# Nanobody variants against a Helicobacter HP0268 domain-containing protein

Target, an HP0268 domain-containing protein from Helicobacter: MENKEIKLAKESLKDSKSESISLAKMGEIVDKGGKNGAFFYLSKDNQEKDLKKLESFFKARKRNIMLRELRYNMDTKDYIYELHVL

Starting nanobody, numbered sequentially: EVQLVESGGGLVQPGGSLRLSCAASGFRFVAFAMSWVRQAPGKGLEWIGRITGSGTANYNPSLKSLVTISRDNSKNTLYLQMNSLRAEDTATYYCARDKPAAYGYPSDGPDGLGYWGQGTTVTVSS

A model of the two together, with the target as the first chain:
């Protein structure tokens, strides 16, 4: 579970592939944020099953999460997730 | 290529209000936190605040009552609303792209802000 890779949102509209981050690394970043936690911007291409693993991982670490879709143009297929881990 | 272009600066009277804009291009705007920073003549850089992709804003405590940061992700535009302006608010105002929030909270300092606009100058004078 800790080595599970989560796809990050592309930083450029012209990039052909997303970078990924492990749950373990996300946990380290959240812990460094202390009570402020952290924000992550995730690709829409993550499978629902993997997003549920992400939720379980942080729930076990006694963190709350908020996952929301961010839409930024008229194309309904163009969105990303914002994950806030508190 | 990443571009940030500020606009909306100019001469304003004490007590006045002004809204600055920052047009962003060359990157997926929604995926980044954005900051405003200013530099008064002869002074160092002063961080004003930052806003996440979803619109959660955090401010320099000394400026919190004077400014509001917002963004319109459909227009790739960042805004700074300033009210009750004083002569000491005379400065060049820069928008900057913060580090990707994918790795935590964005940096508050100039060293953490890799891409900057050219700035827009605000002069508060009667």
């Amino acid at each position: 579970m800790e080595n599970k890779e989560i796809k990050l949102a592309k930083e450029s509209l012209k990039d052909s592939k997303s970078e990924s981050i492990s749950l373990a690394k996300m946990g380290e970043i959240v812990d460094k944020g202390g009570k402020n936690g952290a924000f992550f911007y995730l690709s829409k291409d993550n499978q629902e099953k993997d997003l549920k693993k992400l939720e379980s991982f942080f729930k076990a670490r006694k963190r709350n999460i908020m996952l929301r879709e961010l839409r930024y143009n008229m194309d309904t297929k163009d969105y990303i997730y914002e994950l806030h881990v508190l | 290529e990443v571009q940030l272009v500020e606009s909306g600066g100019g001469l304003v009277q004490p007590g006045g209000s002004l809204r600055l804009s920052c047009a962003a291009s060359g990157f997926r705007f929604v995926a980044f936190a954005m900051s405003w920073v200013r530099q008064a003549p002869g002074k160092g850089l002063e961080w004003i605040g930052r806003i996440t992709g979803s619109g959660t804003a955090n401010y320099n405590p000394s400026l919190k009552s004077l400014v509001t940061i917002s963004r319109d992700n459909s227009k790739n535009t960042l805004y700074l609303q300033m009210n009750s302006l004083r002569a000491e608010d005379t400065a060049t105002y820069y928008c900057a792209r913060d580090k990707p929030a994918a790795y935590g909270y964005p940096s508050d300092g100039p060293d953490g802000l890799g891409y900057w606009g050219q700035g827009t100058t605000v002069t508060v004078s009667s």

All structures and outcomes here were a model's predictions, not laboratory measurements.

1. The first round changed binder Arg28 to Ile in CDR1 and Thr52 to Arg in CDR2, and the design ranked worse than the start. Arg28 had rested against target Lys10 and Leu13 and hydrogen-bonded to Tyr72 and the Glu11 backbone, while Thr52 lay on target Phe39. The variant could not be placed reliably, and neither edit could be blamed alone.

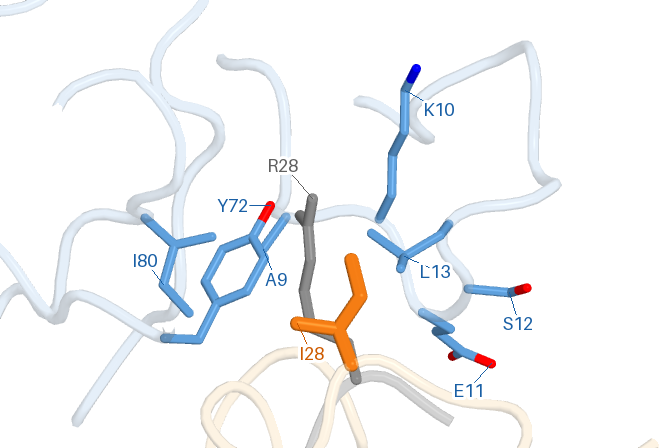
Arg28 to Ile near target Lys10, Glu11, Leu13 and Tyr72, with the old side chain gray, the new one orange and target residues blue. Only one of the repeated predictions is pictured each time, with dashes for its possible hydrogen bonds; a bond that most other predictions lack is treated as absent in the text.

2. Changing Gly53 to Ile in CDR2 made predicted affinity fall. The glycine backbone had hydrogen-bonded to target Tyr41. A branched side chain may have crowded that contact, though no dependable structure showed it.

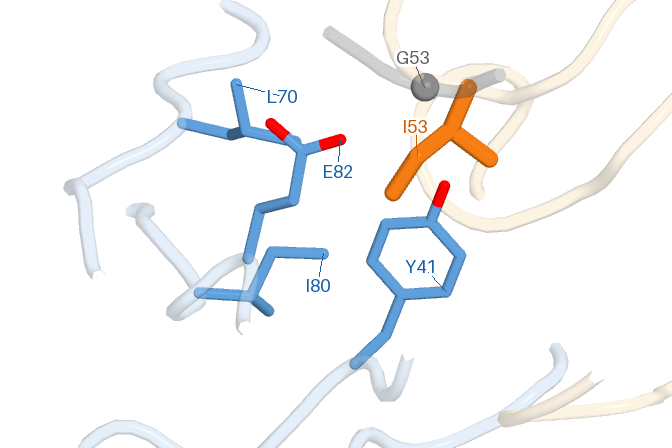
Gly53 to Ile beside target Tyr41, Leu70, Ile80 and Glu82.

3. Phe32 to Tyr in CDR1, with Ser54 to Thr in CDR2, came out behind in the prediction. Phe32 had leaned on target Glu11, and Ser54 had hydrogen-bonded to target Glu82 through both backbone and side chain. Adding just a hydroxyl and a methyl group left the binding geometry uncertain.

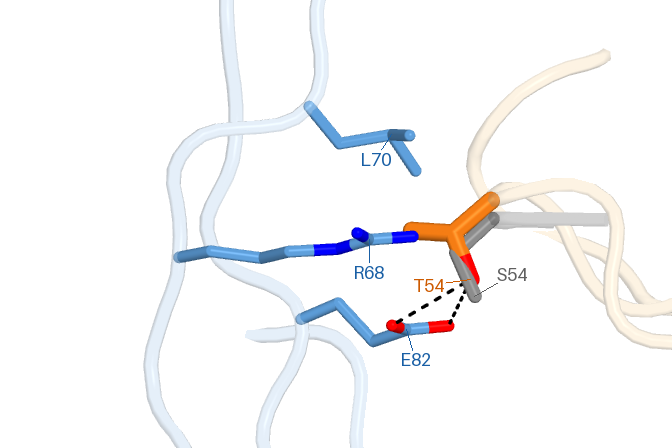
Ser54 to Thr with target Arg68, Leu70 and Glu82.

4. Ser54 to Phe, on its own, was predicted to diminish binding. It removed the hydroxyl that had bonded to target Glu82. No trustworthy complex emerged, but the ring was plausibly too large for such a close backbone approach.

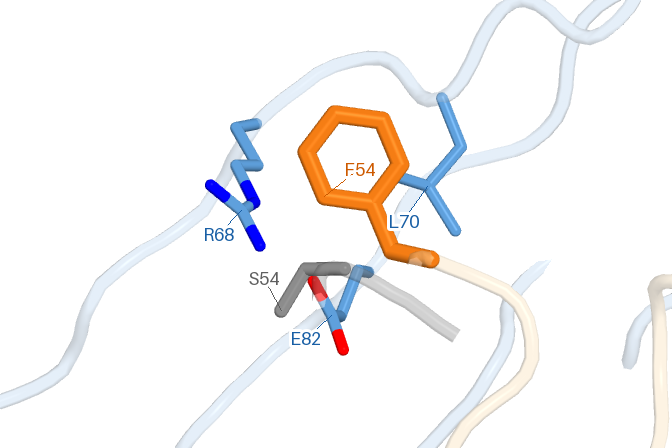
Ser54 to Phe with target Arg68, Leu70 and Glu82.

5. Arg28 to Gln ranked better and became the running best. Glutamine kept the backbone bond to target Glu11 and the contact with Leu13, gave up the bond to Tyr72, and hydrogen-bonded to the Lys10 backbone. A neutral amide may suit this lysine-bearing loop better than another positive charge. Binder Ser54 also settled against target Leu70.

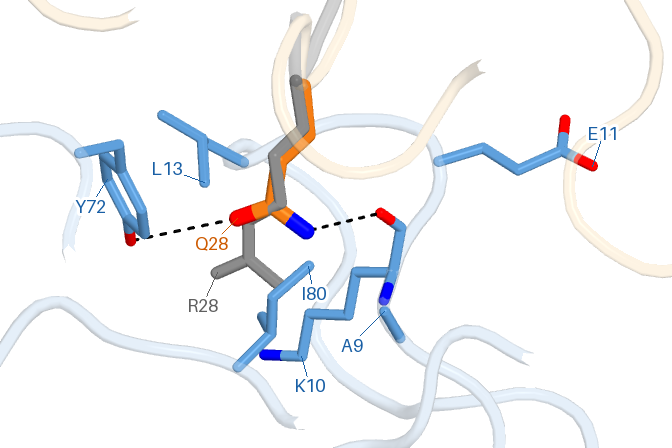
Arg28 to Gln near target Lys10, Glu11, Leu13 and Tyr72.

6. Pairing Gly53 to Gln with Tyr103 to Leu in CDR3 left the ranking about level, and neither was kept. Gln53 lay against target Tyr41 in place of the backbone bond, and Leu103, like the tyrosine, only grazed the target. Binder Ser74 gained a backbone bond with target Tyr72, perhaps offsetting lost contacts with target Leu13, Phe39 and Glu82.

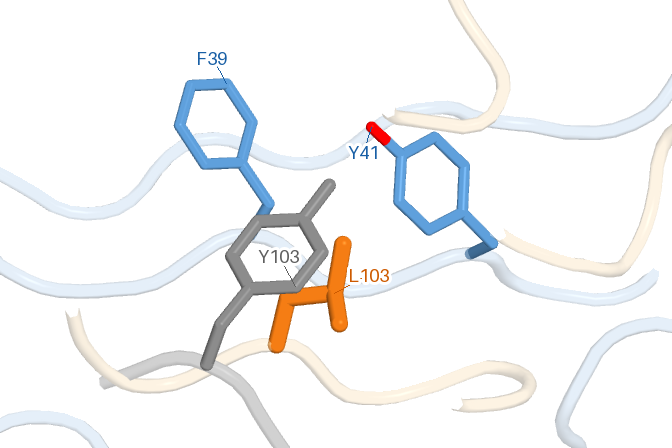
Tyr103 to Leu with target Phe39 and Tyr41.

7. With Ala31 to Met in CDR1 and Gly53 to Leu, predicted affinity fell sharply. Both original residues had sat by target Tyr41, the alanine brushing it and the glycine bonding to it. Crowding was a reasonable guess, but the variant had no reliable placement.

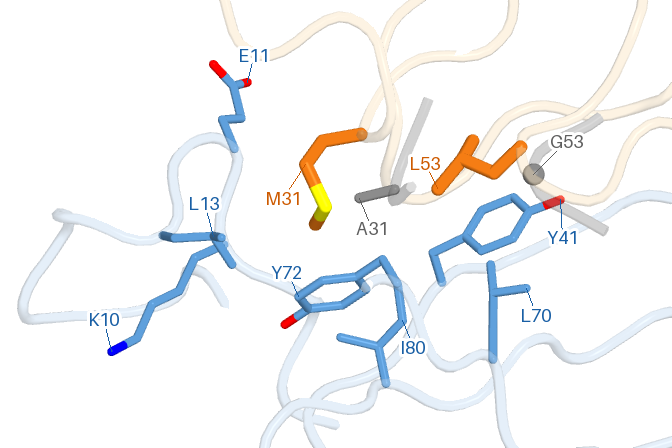
Ala31 to Met and Gly53 to Leu among target Glu11, Tyr41, Leu70 and Ile80.

8. Gly53 to Tyr, together with Pro100 to Leu in CDR3, ranked far worse. Gly53 had bonded to target Tyr41, whereas Pro100 only skimmed target Glu11. With the new arrangement unresolved, either the added bulk or the loss of proline's rigidity could have mattered.

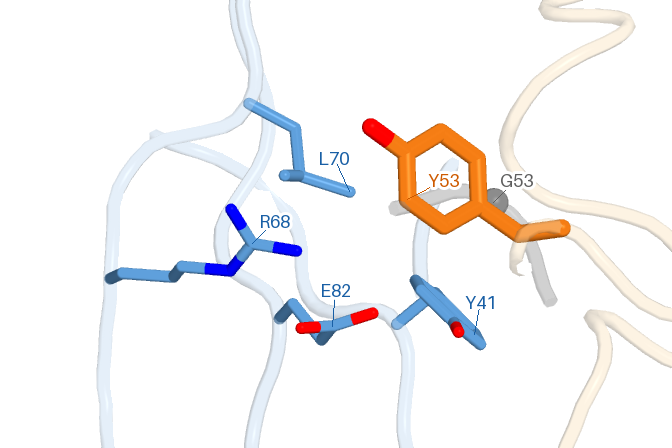
Gly53 to Tyr beside target Tyr41, Arg68, Leu70 and Glu82.

9. Combining Ser54 to Thr with Pro100 to Leu put the design far behind in the prediction. Threonine's methyl may have disturbed serine's fit against target Leu70 and Glu82. However, no credible structure resulted, and neither edit was ever tried alone.

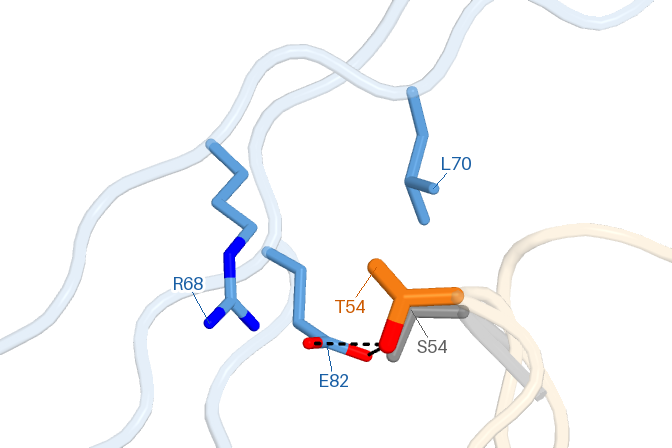
Ser54 to Thr near target Arg68, Leu70 and Glu82.

10. Gly104 to Arg in CDR3 ranked worse. Glycine had lightly touched target Ile29 and Ala38, while arginine found no lasting partner. Binder Tyr103 gained contact with target Ile29, but binder Ser54 and Tyr105 lost their packing against target Leu70 and Asn36, respectively, suggesting an unhelpful shift of the loops.

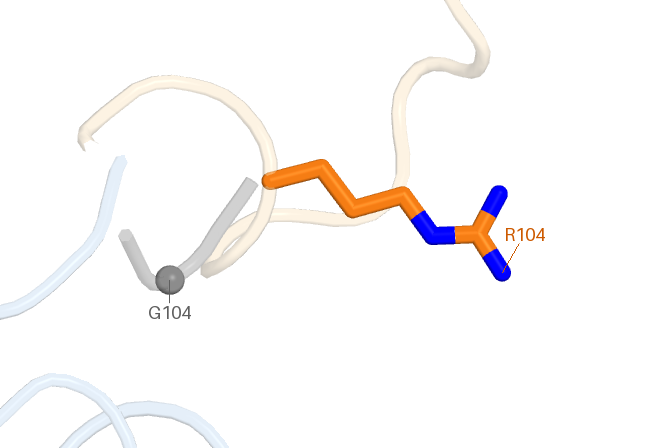
Gly104 to Arg, with the old binder overlaid on the new pose and no target residue near enough to draw.

11. Ser54 to His was predicted to diminish binding greatly. The complex became too uncertain to read, but as with phenylalanine, a ring probably could not fit where serine had met target Leu70 and Glu82.

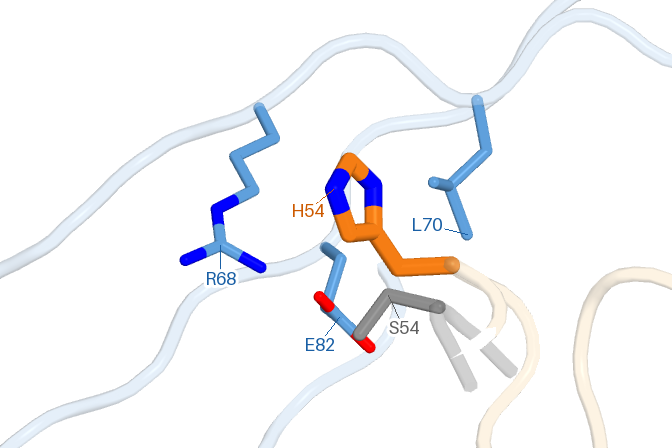
Ser54 to His with target Arg68, Leu70 and Glu82.

12. After Gln28 to Lys, predicted affinity fell. Lysine retained the backbone bond with target Glu11 but lost glutamine's contacts with Lys10 and Leu13. New CDR3 contacts with target Ile21, Ile29 and Tyr41 evidently did not compensate. Both positively charged residues tried here had now trailed the neutral amide.

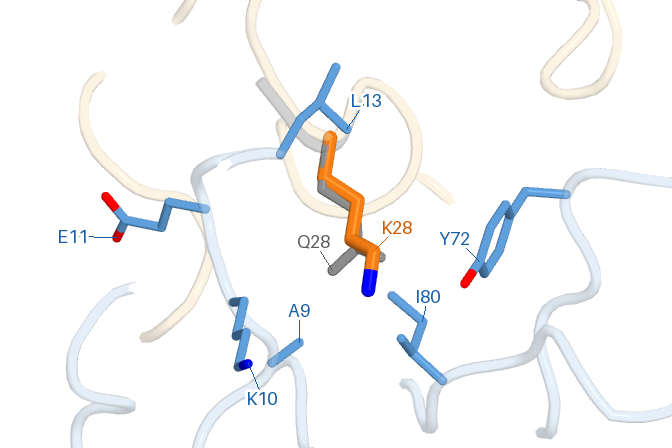
Gln28 to Lys near target Lys10, Glu11 and Leu13.

13. Gly26 to Gln in CDR1 ranked about the same and was not carried forward. Glycine had made no consistent contact, and glutamine merely brushed target Lys14, as might be expected at the interface's edge.

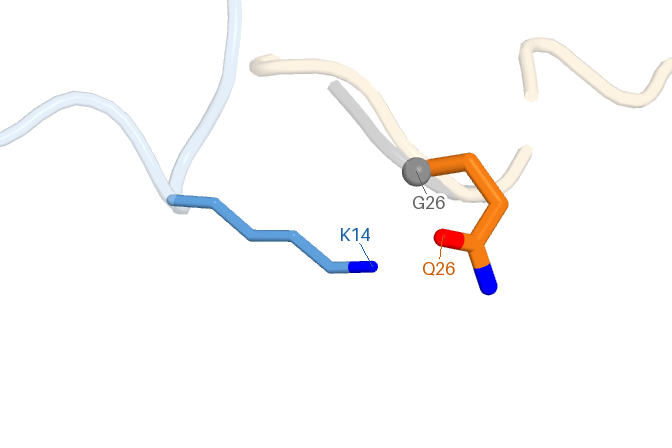
Gly26 to Gln beside target Lys14.

14. With Ser54 to Gly, predicted affinity rose, giving a new running best. The hydroxyl's bond to target Glu82 and the packing against Leu70 disappeared, but the backbone now bonded to both Arg68 and Glu82. Binder Thr52 also gained a hydrogen bond to target Tyr41, and binder Thr56 met target Phe39. Glycine's small size and flexibility probably let CDR2 sit more snugly on these strands.

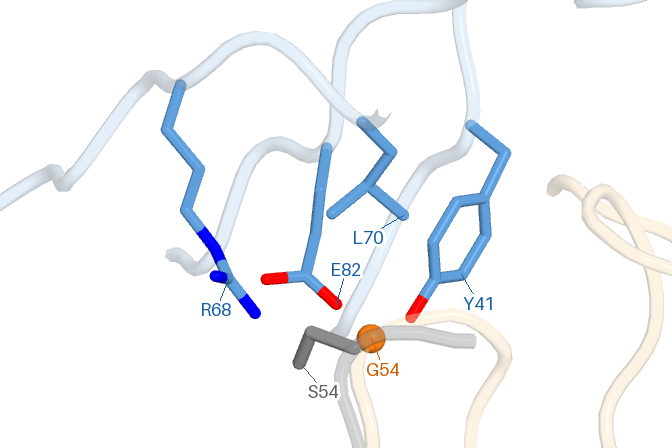
Ser54 to Gly among target Tyr41, Arg68, Leu70 and Glu82.

15. Phe27 to Asn in CDR1 came out behind in the prediction. Both residues only glanced off the target loop around Glu11, so the ring may have mattered by supporting CDR1's shape. The binder's newly gained Thr52 and Thr56 contacts vanished, although CDR3 picked up contacts with target Leu8, Ile21 and Tyr41.

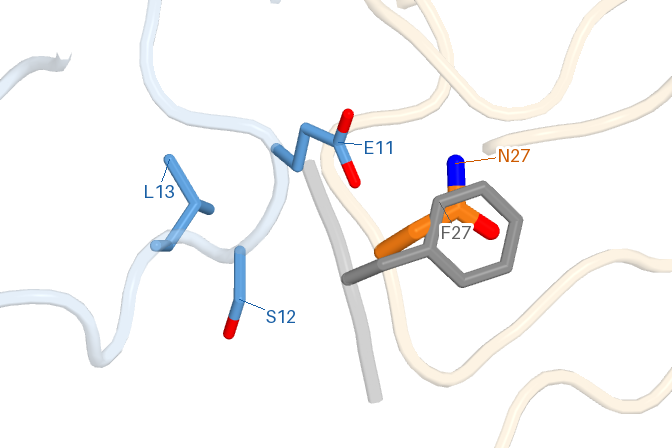
Phe27 to Asn near target Glu11, Ser12 and Leu13.

16. Thr52 to Glu, with Tyr105 to Ile in CDR3, was predicted to boost binding, and both joined the running best. Glu52 preserved the packing against target Phe39 and the bond to Tyr41, despite bringing a negative charge near Glu82. Where Tyr105 had grazed target Gly33, isoleucine nestled against the helix at Lys32 and Gly33. Binder Ala31 also met target Tyr41, and binder Ala102 bonded through its backbone to target Glu11 and Tyr41. Better CDR3 seating may have outweighed the repulsion, but neither edit could take sole credit.

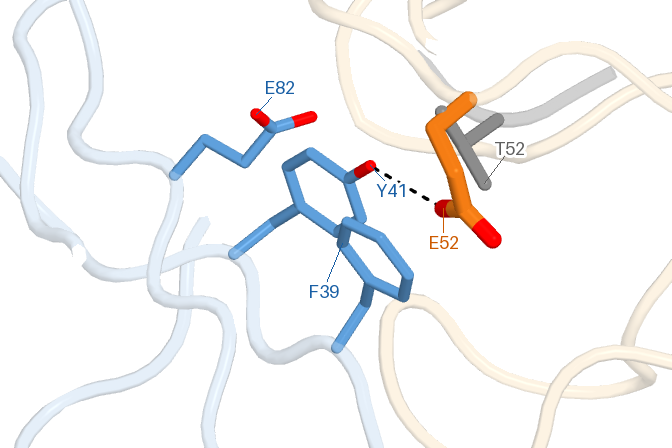
Thr52 to Glu with target Phe39, Tyr41 and Glu82.

17. Pro100 to Arg left predicted affinity essentially unchanged, so proline stayed. A faint contact with target Glu11 gave way to one with Tyr41, and binder Ala102 lost its bond to target Glu11 at little apparent cost. Proline therefore seemed dispensable in this design.

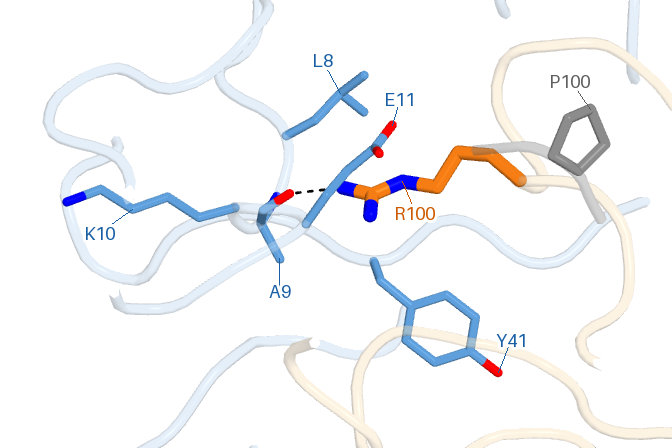
Pro100 to Arg near target Glu11 and Tyr41, with the old binder overlaid on the new pose.

18. Ala31 to Val ranked worse. Valine kept the contact with target Tyr41 and added Glu11, while binder Gln28 and Gly54 also gained contacts. However, hydrogen bonds from binder Gln28 to target Lys10 and from binder Glu52 to target Tyr41 were lost. Those losses may have outweighed both the extra packing and Glu52's move away from target Glu82.

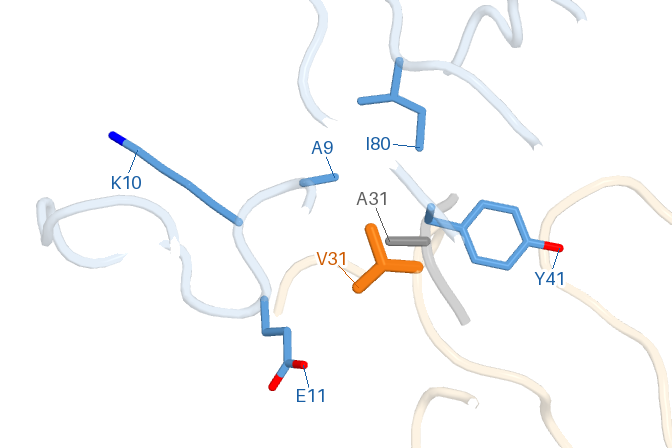
Ala31 to Val among target Lys10, Glu11, Tyr41 and Ile80.

The overall best came from round 16 and carried Arg28 to Gln, Thr52 to Glu, Ser54 to Gly and Tyr105 to Ile. It ranked far better than the start, with a confidently predicted interface.

Final nanobody: EVQLVESGGGLVQPGGSLRLSCAASGFQFVAFAMSWVRQAPGKGLEWIGRIEGGGTANYNPSLKSLVTISRDNSKNTLYLQMNSLRAEDTATYYCARDKPAAYGIPSDGPDGLGYWGQGTTVTVSS

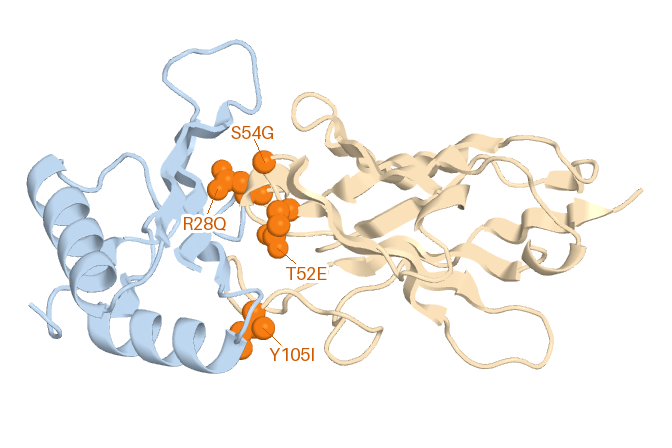
The whole final complex, with the target pale blue, the binder pale orange and side chains differing from the start as orange spheres.

The predictions favored a binder whose backbone could approach this target closely. In CDR1, that meant neutral, polar Gln28 at the target's Lys10 to Leu13 loop and small Ala31 against target Tyr41. Binder Val30, never varied, covered target Leu70, Tyr72 and Ile80. In CDR2, Gly53 and Gly54 offered backbone bonds to target Tyr41, Arg68 and Glu82, with a side chain at 52 able to lie on Phe39 and bond to Tyr41. In CDR3, the Ala102 and Gly104 backbones paired with the target strand at Tyr41 and Phe39, while binder Tyr103 covered a hydrophobic patch. Binder Ile105, favored jointly with Glu52, supplied a nonpolar contact with the target helix.

The predictions argued against positive charge at binder position 28, rings at 54, larger hydrophobic residues at 31 or 53, asparagine at 27 and arginine at 104. Overall, they favored side chains that left room for backbone hydrogen bonds.